A phenylalanine, flanked by methionine, alanine and valine, marks a greasy helical patch on a DUF982 domain-containing protein from Mesorhizobium. Polar and charged residues surround it, and a designed nanobody sits across it.

Target sequence: MDKLQFTVPVRIKADPTAHVSEIYDVDDALTFLQNWETGRLGPVYQTAMSSCFAAKVNEVTAEQARNDFLNFAQVAGILAKDDAPSTVPEGENGLKPVPK

Starting nanobody: QVQLVESGGGLVQAGGSLRLSCAASGFSLSLLMMHWYRQAPGKEREWVAAINIILGLTHYADSVKGRFTISRDNAKNTVYLQMNSLKPEDTAVYYCNVEEYPSPSRKEDYWGQGTQVTVSA

Structure prediction before any mutation:
């Protein structure tokens, strides 16, 4: 397993009308945080960025970085719910969680 | 496309100081995350220091902690490595490395060509 890969992806829905995005590793999290310009002064954003950066230099684990990023996503109100629309088409009109 | 040019290397006696520069071009914003690595002849490339440009956070390898300081000048798109109290074991080619994330599924690494640091006893 990649040392920077999350064991469980963090599922993000930044726009209520958008698809669910999945954050699979520390690099994905850093990409998101780099482009998140609102609220950078908040302690939860700064903790997430600090942990992801520290993980890149082997000072903390990828799971610690994931936990801090998850907390950031919760506080920012962008954590996807389990019943978010599936990206996999269904012929029965049923919805399933995004695979993985 | 990002291009990195290291400079400031040279020959110095033990106990001396050098300041390395890594000038970046090919992007319109400040450096995002920047690392210094070094490689001595016959050895694996070794991480030395890192800086997170957004928060100004820094980390150092134990072997250089207290002697080296990484800093930035965003106006010049340049990151510096101030090396004090140099030892012969610091002799190496020093490389800067930038990681850029142009999209969530895409990571790109950029490396400079390196600058030689030689510390004589």
């Amino acid at each position: 397993m990649d040392k920077l890969q999350f064991t469980v992806p963090v599922r993000i829905k930044a726009d209520p009308t958008a698809h669910v995005s999945e954050i699979y590793d520390v690099d994905d999290a850093l990409t998101f945080l780099q482009n998140w310009e609102t609220g950078r002064l908040g302690p939860v954003y700064q903790t997430a960025m600090s942990s992801c950066f520290a993980a890149k230099v082997n000072e903390v684990t990828a799971e610690q970085a994931r936990n801090d990023f998850l907390n950031f996503a919760q506080v920012a109100g962008i954590l996807a719910k389990d019943d978010a629309p599936s990206t996999v088409p269904e012929g029965e009109n049923g919805l399933k969680p995004v695979p993985k | 496309q990002v291009q990195l040019v290291e400079s400031g290397g040279g020959l110095v006696q033990a106990g001396g100081s050098l300041r390395l520069s890594c000038a970046a071009s090919g992007f319109s914003l400040s450096l995002l995350m920047m690392h210094w690595y070094r490689q001595a002849p016959g050895k694996e490339r070794e991480w030395v220091a890192a800086i997170n440009i957004i928060l100004g956070l820094t980390h150092y390898a134990d072997s250089v902690k207290g002697r080296f300081t990484i800093s930035r000048d965003n106006a010049k798109n340049t990151v510096y490595l101030q090396m004090n109290s140099l030892k012969p074991e610091d002799t190496a080619v020093y490389y800067c490395n930038v990681e850029e994330y142009p999209s969530p599924s895409r990571k790109e690494d950029y490396w400079g060509q390196g600058t030689q640091v030689t510390v004589s006893a």

All structures and binding changes here are computed from predicted interfaces, not measured. Residues are numbered sequentially along each chain, rather than by an antibody scheme. Each candidate mutates the running best, initially the starting nanobody.

## Candidate 1

p.Ala50Leu/p.Ile54Leu/p.Leu57Trp/p.Tyr101Asp is predicted to bind more weakly, and the starting design stays. No reliable pose emerges. In CDR3, Tyr101 hydrogen-bonds to target Asp27 and Lys56, and an aspartate might repel Asp27, but the CDR2 mutations could also be responsible.

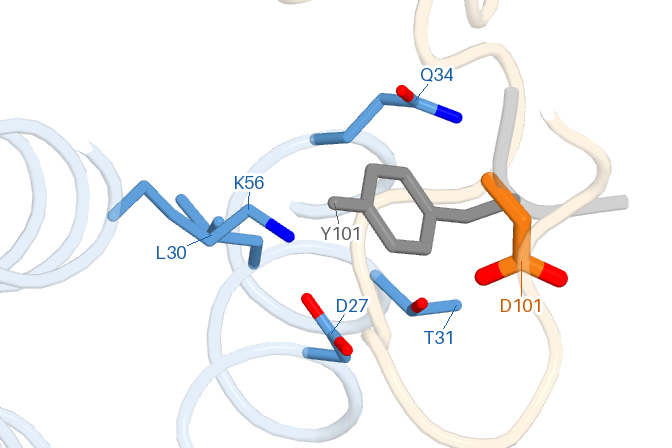
p.Tyr101Asp overlaid on the earlier pose, with the old side chain gray, the new one orange, and target residues including Asp27 and Lys56 blue. In every panel, a dashed line is a polar contact in that particular model; the discussion ignores those that don't recur across predictions.

## Candidate 2

p.Ala50Leu alone is predicted to bind much more tightly and becomes the running best. Both side chains at this CDR2 position meet target Phe53, but leucine may cover the ring better. The pose also shifts, bringing binder Met33 against target Met49 and Ser50, and binder Leu29 against target Arg40.

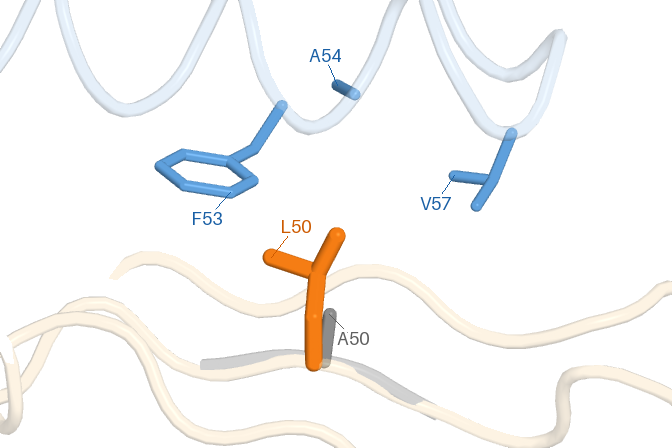
p.Ala50Leu near target Phe53, Ala54 and Val57, with the old binder overlaid on the new pose.

## Candidate 3

p.Leu29Pro/p.Leu57Val is expected to help and is carried forward. Position 29 in CDR1 still rests against target Arg40, and position 57 in CDR2 still grazes target Ser50, so contacts do not explain the gain. Proline may stiffen its loop.

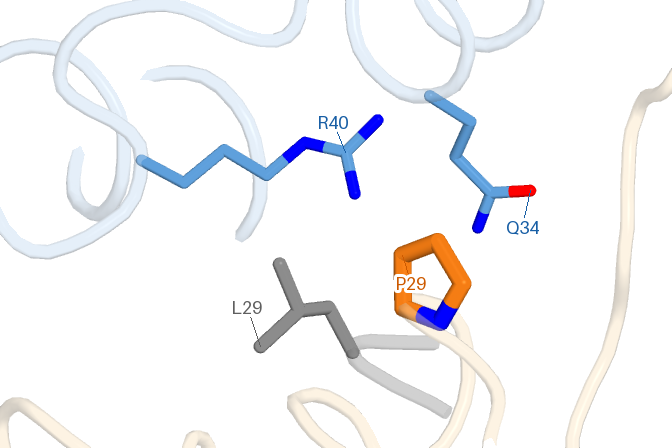
p.Leu29Pro beside target Gln34 and Arg40.

## Candidate 4

p.Ser30Asn/p.Met34Ala/p.Leu50Ala/p.Asn52Leu outperforms the running best in silico and replaces it. As the pose shifts, CDR2 position 52 trades hydrogen bonds with target Gln46 and Ser50 for packing against Met49 and Phe53, natural partners for leucine. Binder Asn30 gains a backbone hydrogen bond with target Gln34, while binder position 34 makes no lasting contact.

Position 50 returns to alanine and still touches target Phe53. Perhaps Leu52 makes a large neighbor unnecessary, though no mutation is isolated here.

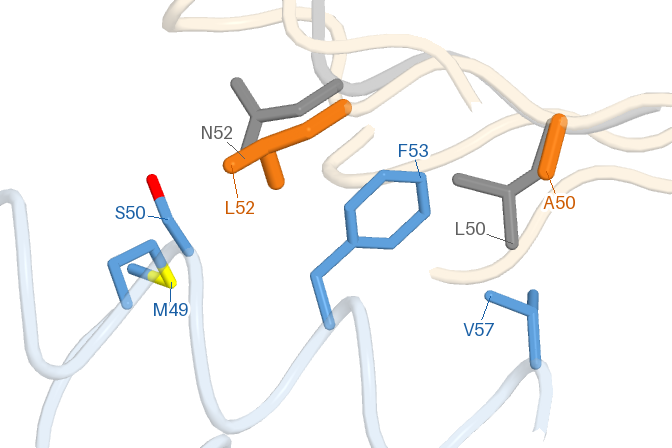
p.Asn52Leu/p.Leu50Ala near target Met49 and Phe53, with the old binder overlaid on the new pose.

## Candidate 5

With p.Leu32Tyr/p.Ala50Asn/p.Pro104Val/p.Asp109Phe, predicted binding is far weaker, and the pose is uncertain. Binder Leu32 normally lies against target Gln34 and Met49, and binder Ala50 against target Phe53, so added bulk or polarity may spoil the fit. The replaced CDR3 residues have no stable contacts to lose.

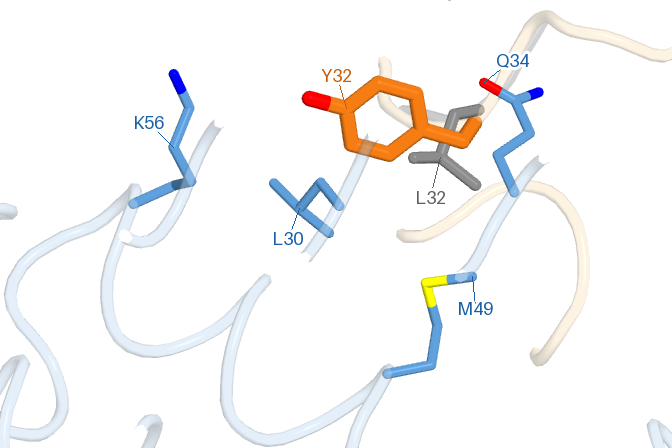
p.Leu32Tyr overlaid on the earlier pose, near target Gln34 and Met49.

## Candidate 6

p.Leu55Arg/p.Ser103Tyr is predicted to be strongly deleterious. In CDR2, Arg55 abandons leucine's packing against target Gln46 and Met49, hydrogen-bonding instead to Tyr45 and the backbone of Gln34 and Trp36. Binder Tyr103 loses serine's faint contacts. The new polar bonds apparently cannot replace the lost packing.

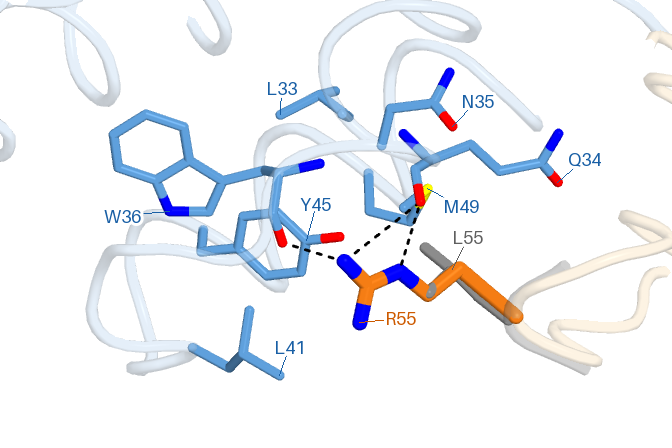
p.Leu55Arg near target Gln34, Trp36, Tyr45 and Met49, with the old binder overlaid on the new pose.

## Candidate 7

p.Ile51Gly/p.Arg106Lys is expected to hurt badly. Position 51 still skims target Phe53, and position 106 loses only a marginal contact with target Lys100, which explains little. Glycine may loosen the structure supporting CDR2.

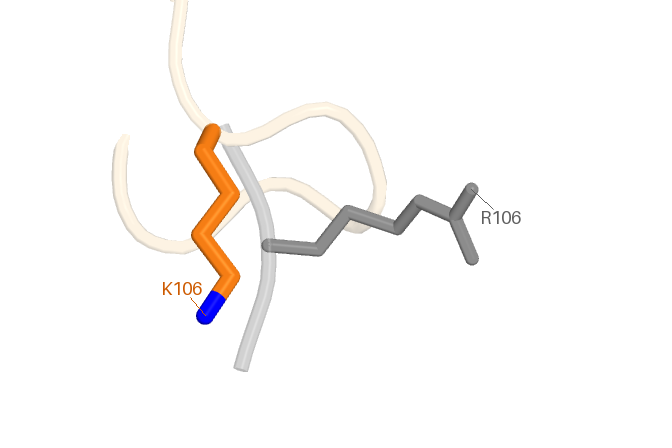
p.Arg106Lys, with the old binder overlaid on the new pose and no target residue close enough to draw.

## Candidate 8

p.Glu100Val/p.Tyr101Phe underperforms in silico. Phe101 still lies against target Asp27 and Thr31 but, lacking the hydroxyl, drops the hydrogen bonds to Asp27 and Lys56. Backbone bonds with target Gln34 and Asn35 vanish too. These losses probably matter more than that of binder Glu100, which only brushes target Gln34.

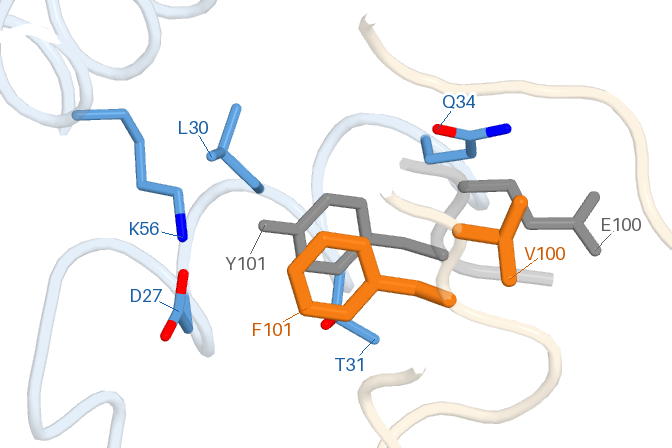
p.Glu100Val/p.Tyr101Phe near target Asp27, Thr31, Gln34 and Lys56.

## Candidate 9

p.Met33Ile is predicted to be neutral and is not kept. This CDR1 residue loses target Leu30 but holds on to Phe53, suggesting that either hydrophobic side chain serves beside the ring.

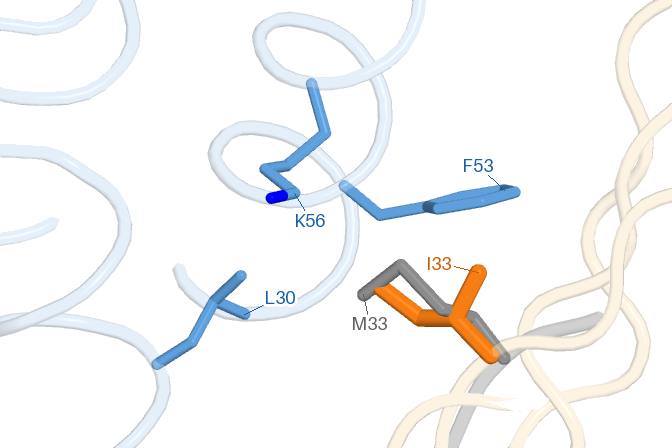
p.Met33Ile beside target Leu30, Phe53 and Lys56.

## Candidate 10

p.Met33Val/p.Ile51Val/p.Leu52Thr/p.Lys107Asn is predicted to bind far more weakly, with no trustworthy pose. Shrinking binder Met33 and Leu52 together may uncover target Phe53, outweighing any relief from removing the positive Lys107 near target Lys56.

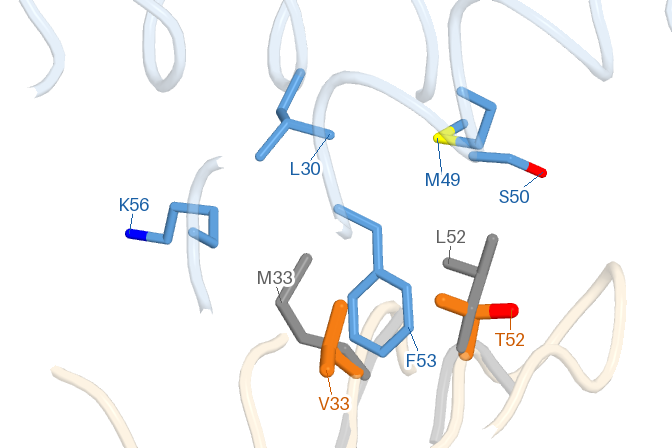
p.Met33Val/p.Leu52Thr overlaid on the earlier pose, near target Leu30, Met49 and Phe53.

## Candidate 11

p.His59Leu/p.Tyr101Glu underperforms by a wide margin in silico. In a shifted pose, Glu101 hydrogen-bonds to target Gln34 and Asn35 but loses Asp27, Leu30 and Lys56. An acid seems a poor substitute for the ring near target Asp27. In CDR2, Leu59 keeps histidine's hydrophobic partners but loses target Glu59, which may also contribute.

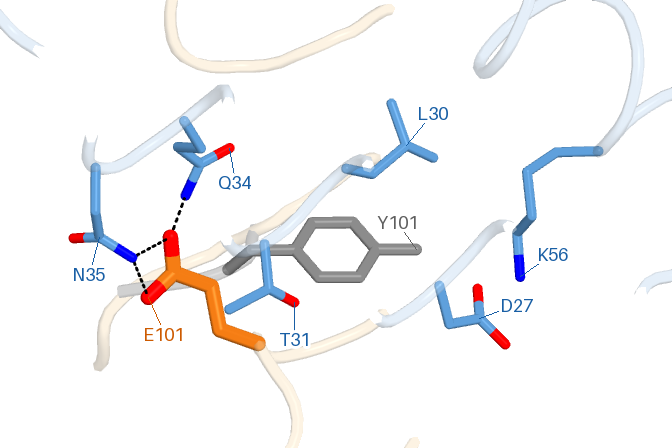
p.Tyr101Glu among target Asp27, Gln34, Asn35 and Lys56.

## Candidate 12

p.Met33Ile/p.Glu108Trp leaves predicted binding about the same, so the running best stands. Ile33 again keeps target Phe53 and loses Leu30. Neither glutamate nor tryptophan at CDR3 position 108 steadily engages the target.

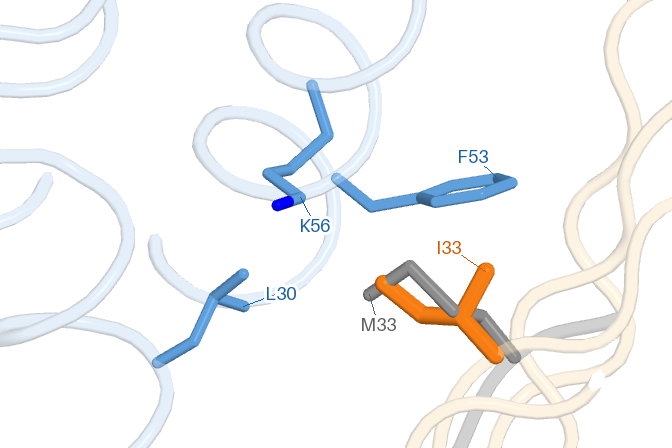
p.Met33Ile with target Leu30, Phe53 and Lys56.

## Candidate 13

p.Ile54Phe/p.Glu99Arg/p.Pro102Arg/p.Ser105Gly is predicted to be deleterious. Arg99 turns a CDR3 salt bridge with target Lys56 into a meeting of like charges, a plausible cost. Phe54 also leaves target Met49 for Arg40. Binder Arg102 gains a backbone hydrogen bond with target Asn35 as binder Tyr101 loses its own, and position 105 stays unengaged.

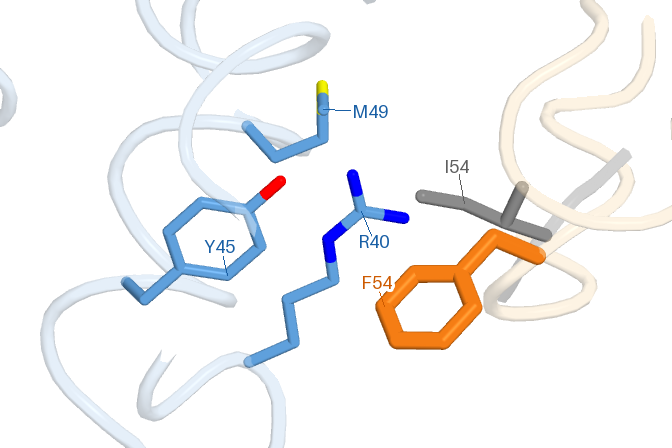
p.Ile54Phe near target Arg40, Tyr45 and Met49.

## Candidate 14

For p.Leu52Phe/p.Ile54Gly/p.His59Met/p.Glu108Tyr, predicted binding is much weaker, and the pose is unreliable. Binder Leu52, Ile54 and His59 together cover the target from Met49 to Glu59. Crowding at 52 or a gap at 54 could upset that fit, but the effects cannot be separated.

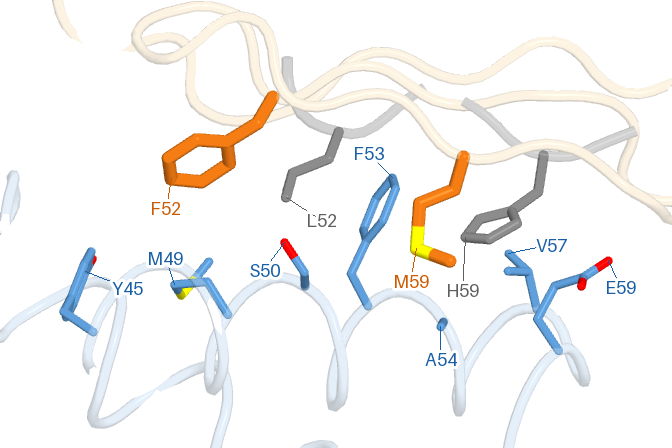
p.Leu52Phe/p.His59Met with target Met49, Phe53, Val57 and Glu59.

## Candidate 15

p.His35Arg is expected to hurt. The CDR1 histidine lightly touches target Val57, whereas arginine finds no steady partner, and binder Met33 moves from target Leu30 to Lys56. A long, charged side chain may disturb nearby packing.

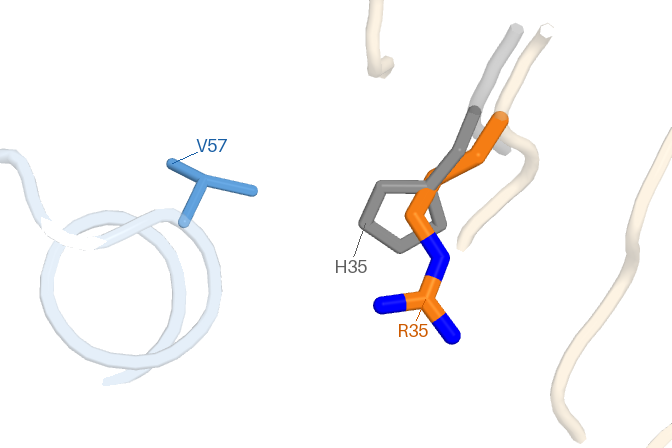
p.His35Arg beside target Val57.

## Candidate 16

p.Ala50Ser/p.Leu55Tyr/p.Tyr101Trp/p.Ser103Tyr is predicted to bind more weakly. Ser50 keeps target Phe53, while the tyrosines at 55 and 103 add packing against target Tyr45 and Asn35, respectively. Binder Trp101 makes broad contact but none of tyrosine's hydrogen bonds, a loss the extra aromatic surface may not repay.

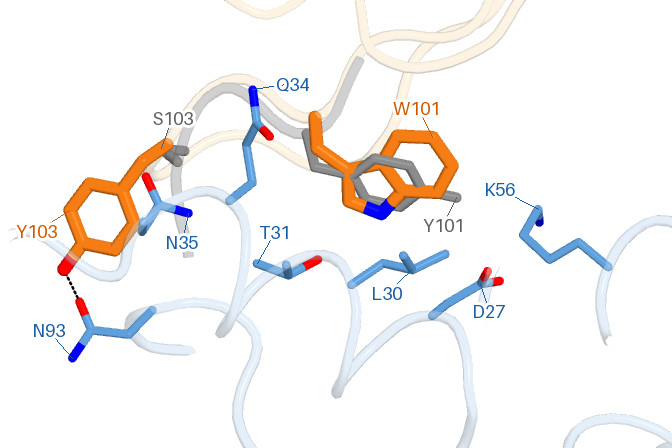
p.Tyr101Trp/p.Ser103Tyr near target Asp27, Thr31, Asn35 and Lys56.

## Candidate 17

p.Leu55Val is predicted to be strongly deleterious. The shorter side chain no longer reaches target Gln46 or Met49, and binder Ile54 loses Met49 as well. This lone mutation suggests that position 55 needs reach as well as hydrophobicity.

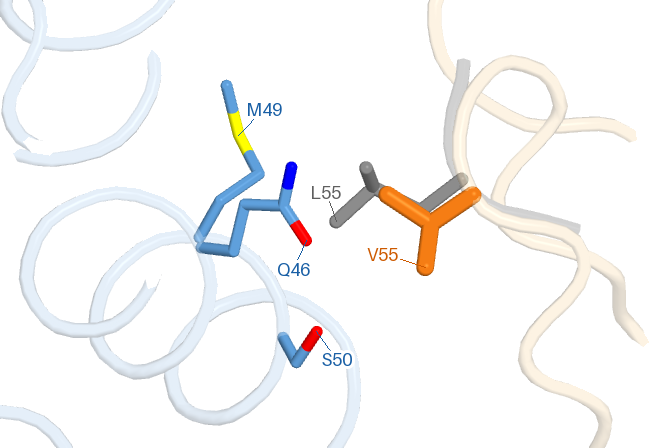
p.Leu55Val near target Gln46, Met49 and Ser50.

## Candidate 18

p.Ile51Val is predicted to be neutral and is not adopted. Both residues only graze target Phe53. Valine may preserve structural support that glycine, in candidate 7, cannot.

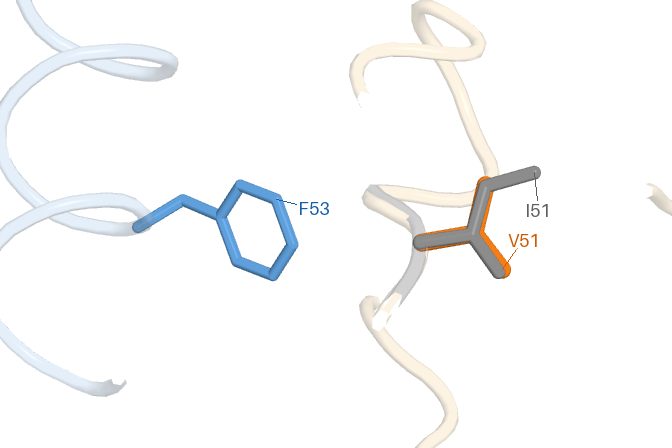
p.Ile51Val beside target Phe53.

## What the predictions favor

The overall best is candidate 4, which differs from the start by p.Leu29Pro/p.Ser30Asn/p.Met34Ala/p.Asn52Leu/p.Leu57Val. It is predicted to bind far more tightly than the starting nanobody, with moderate confidence in the modelled interface.

Final sequence: QVQLVESGGGLVQAGGSLRLSCAASGFSPNLLMAHWYRQAPGKEREWVAAILIILGVTHYADSVKGRFTISRDNAKNTVYLQMNSLKPEDTAVYYCNVEEYPSPSRKEDYWGQGTQVTVSA

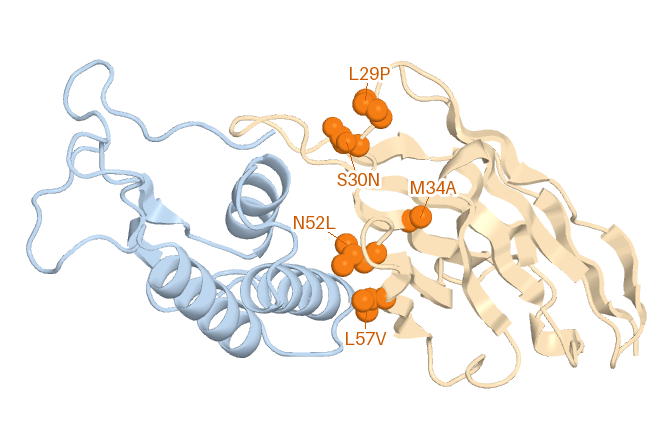
The final complex, with the target pale blue, the binder pale orange, and side chains that differ from the start as orange spheres.

The predictions favor a hydrophobic cover over target Met49 and Phe53. The binder supplies it with Leu32, methionine or isoleucine at 33, Leu52, Ile54 and, most clearly, a side chain with leucine's reach at 55. Binder Trp47 and His59 extend the cover to target Val57. The preferred size at binder position 50 seems to depend on its neighbors.

At the polar rim, the predictions favor tyrosine at 101, which combines ring packing with hydrogen bonds to target Asp27 and Lys56, and probably an acid at 99 to pair with that lysine. They argue against valine at 55 and arginine at 35. Less directly, since these changes come in combinations, they also discourage replacing Tyr101, placing positive charge at 55 or 99, and introducing glycine at 51 or 54.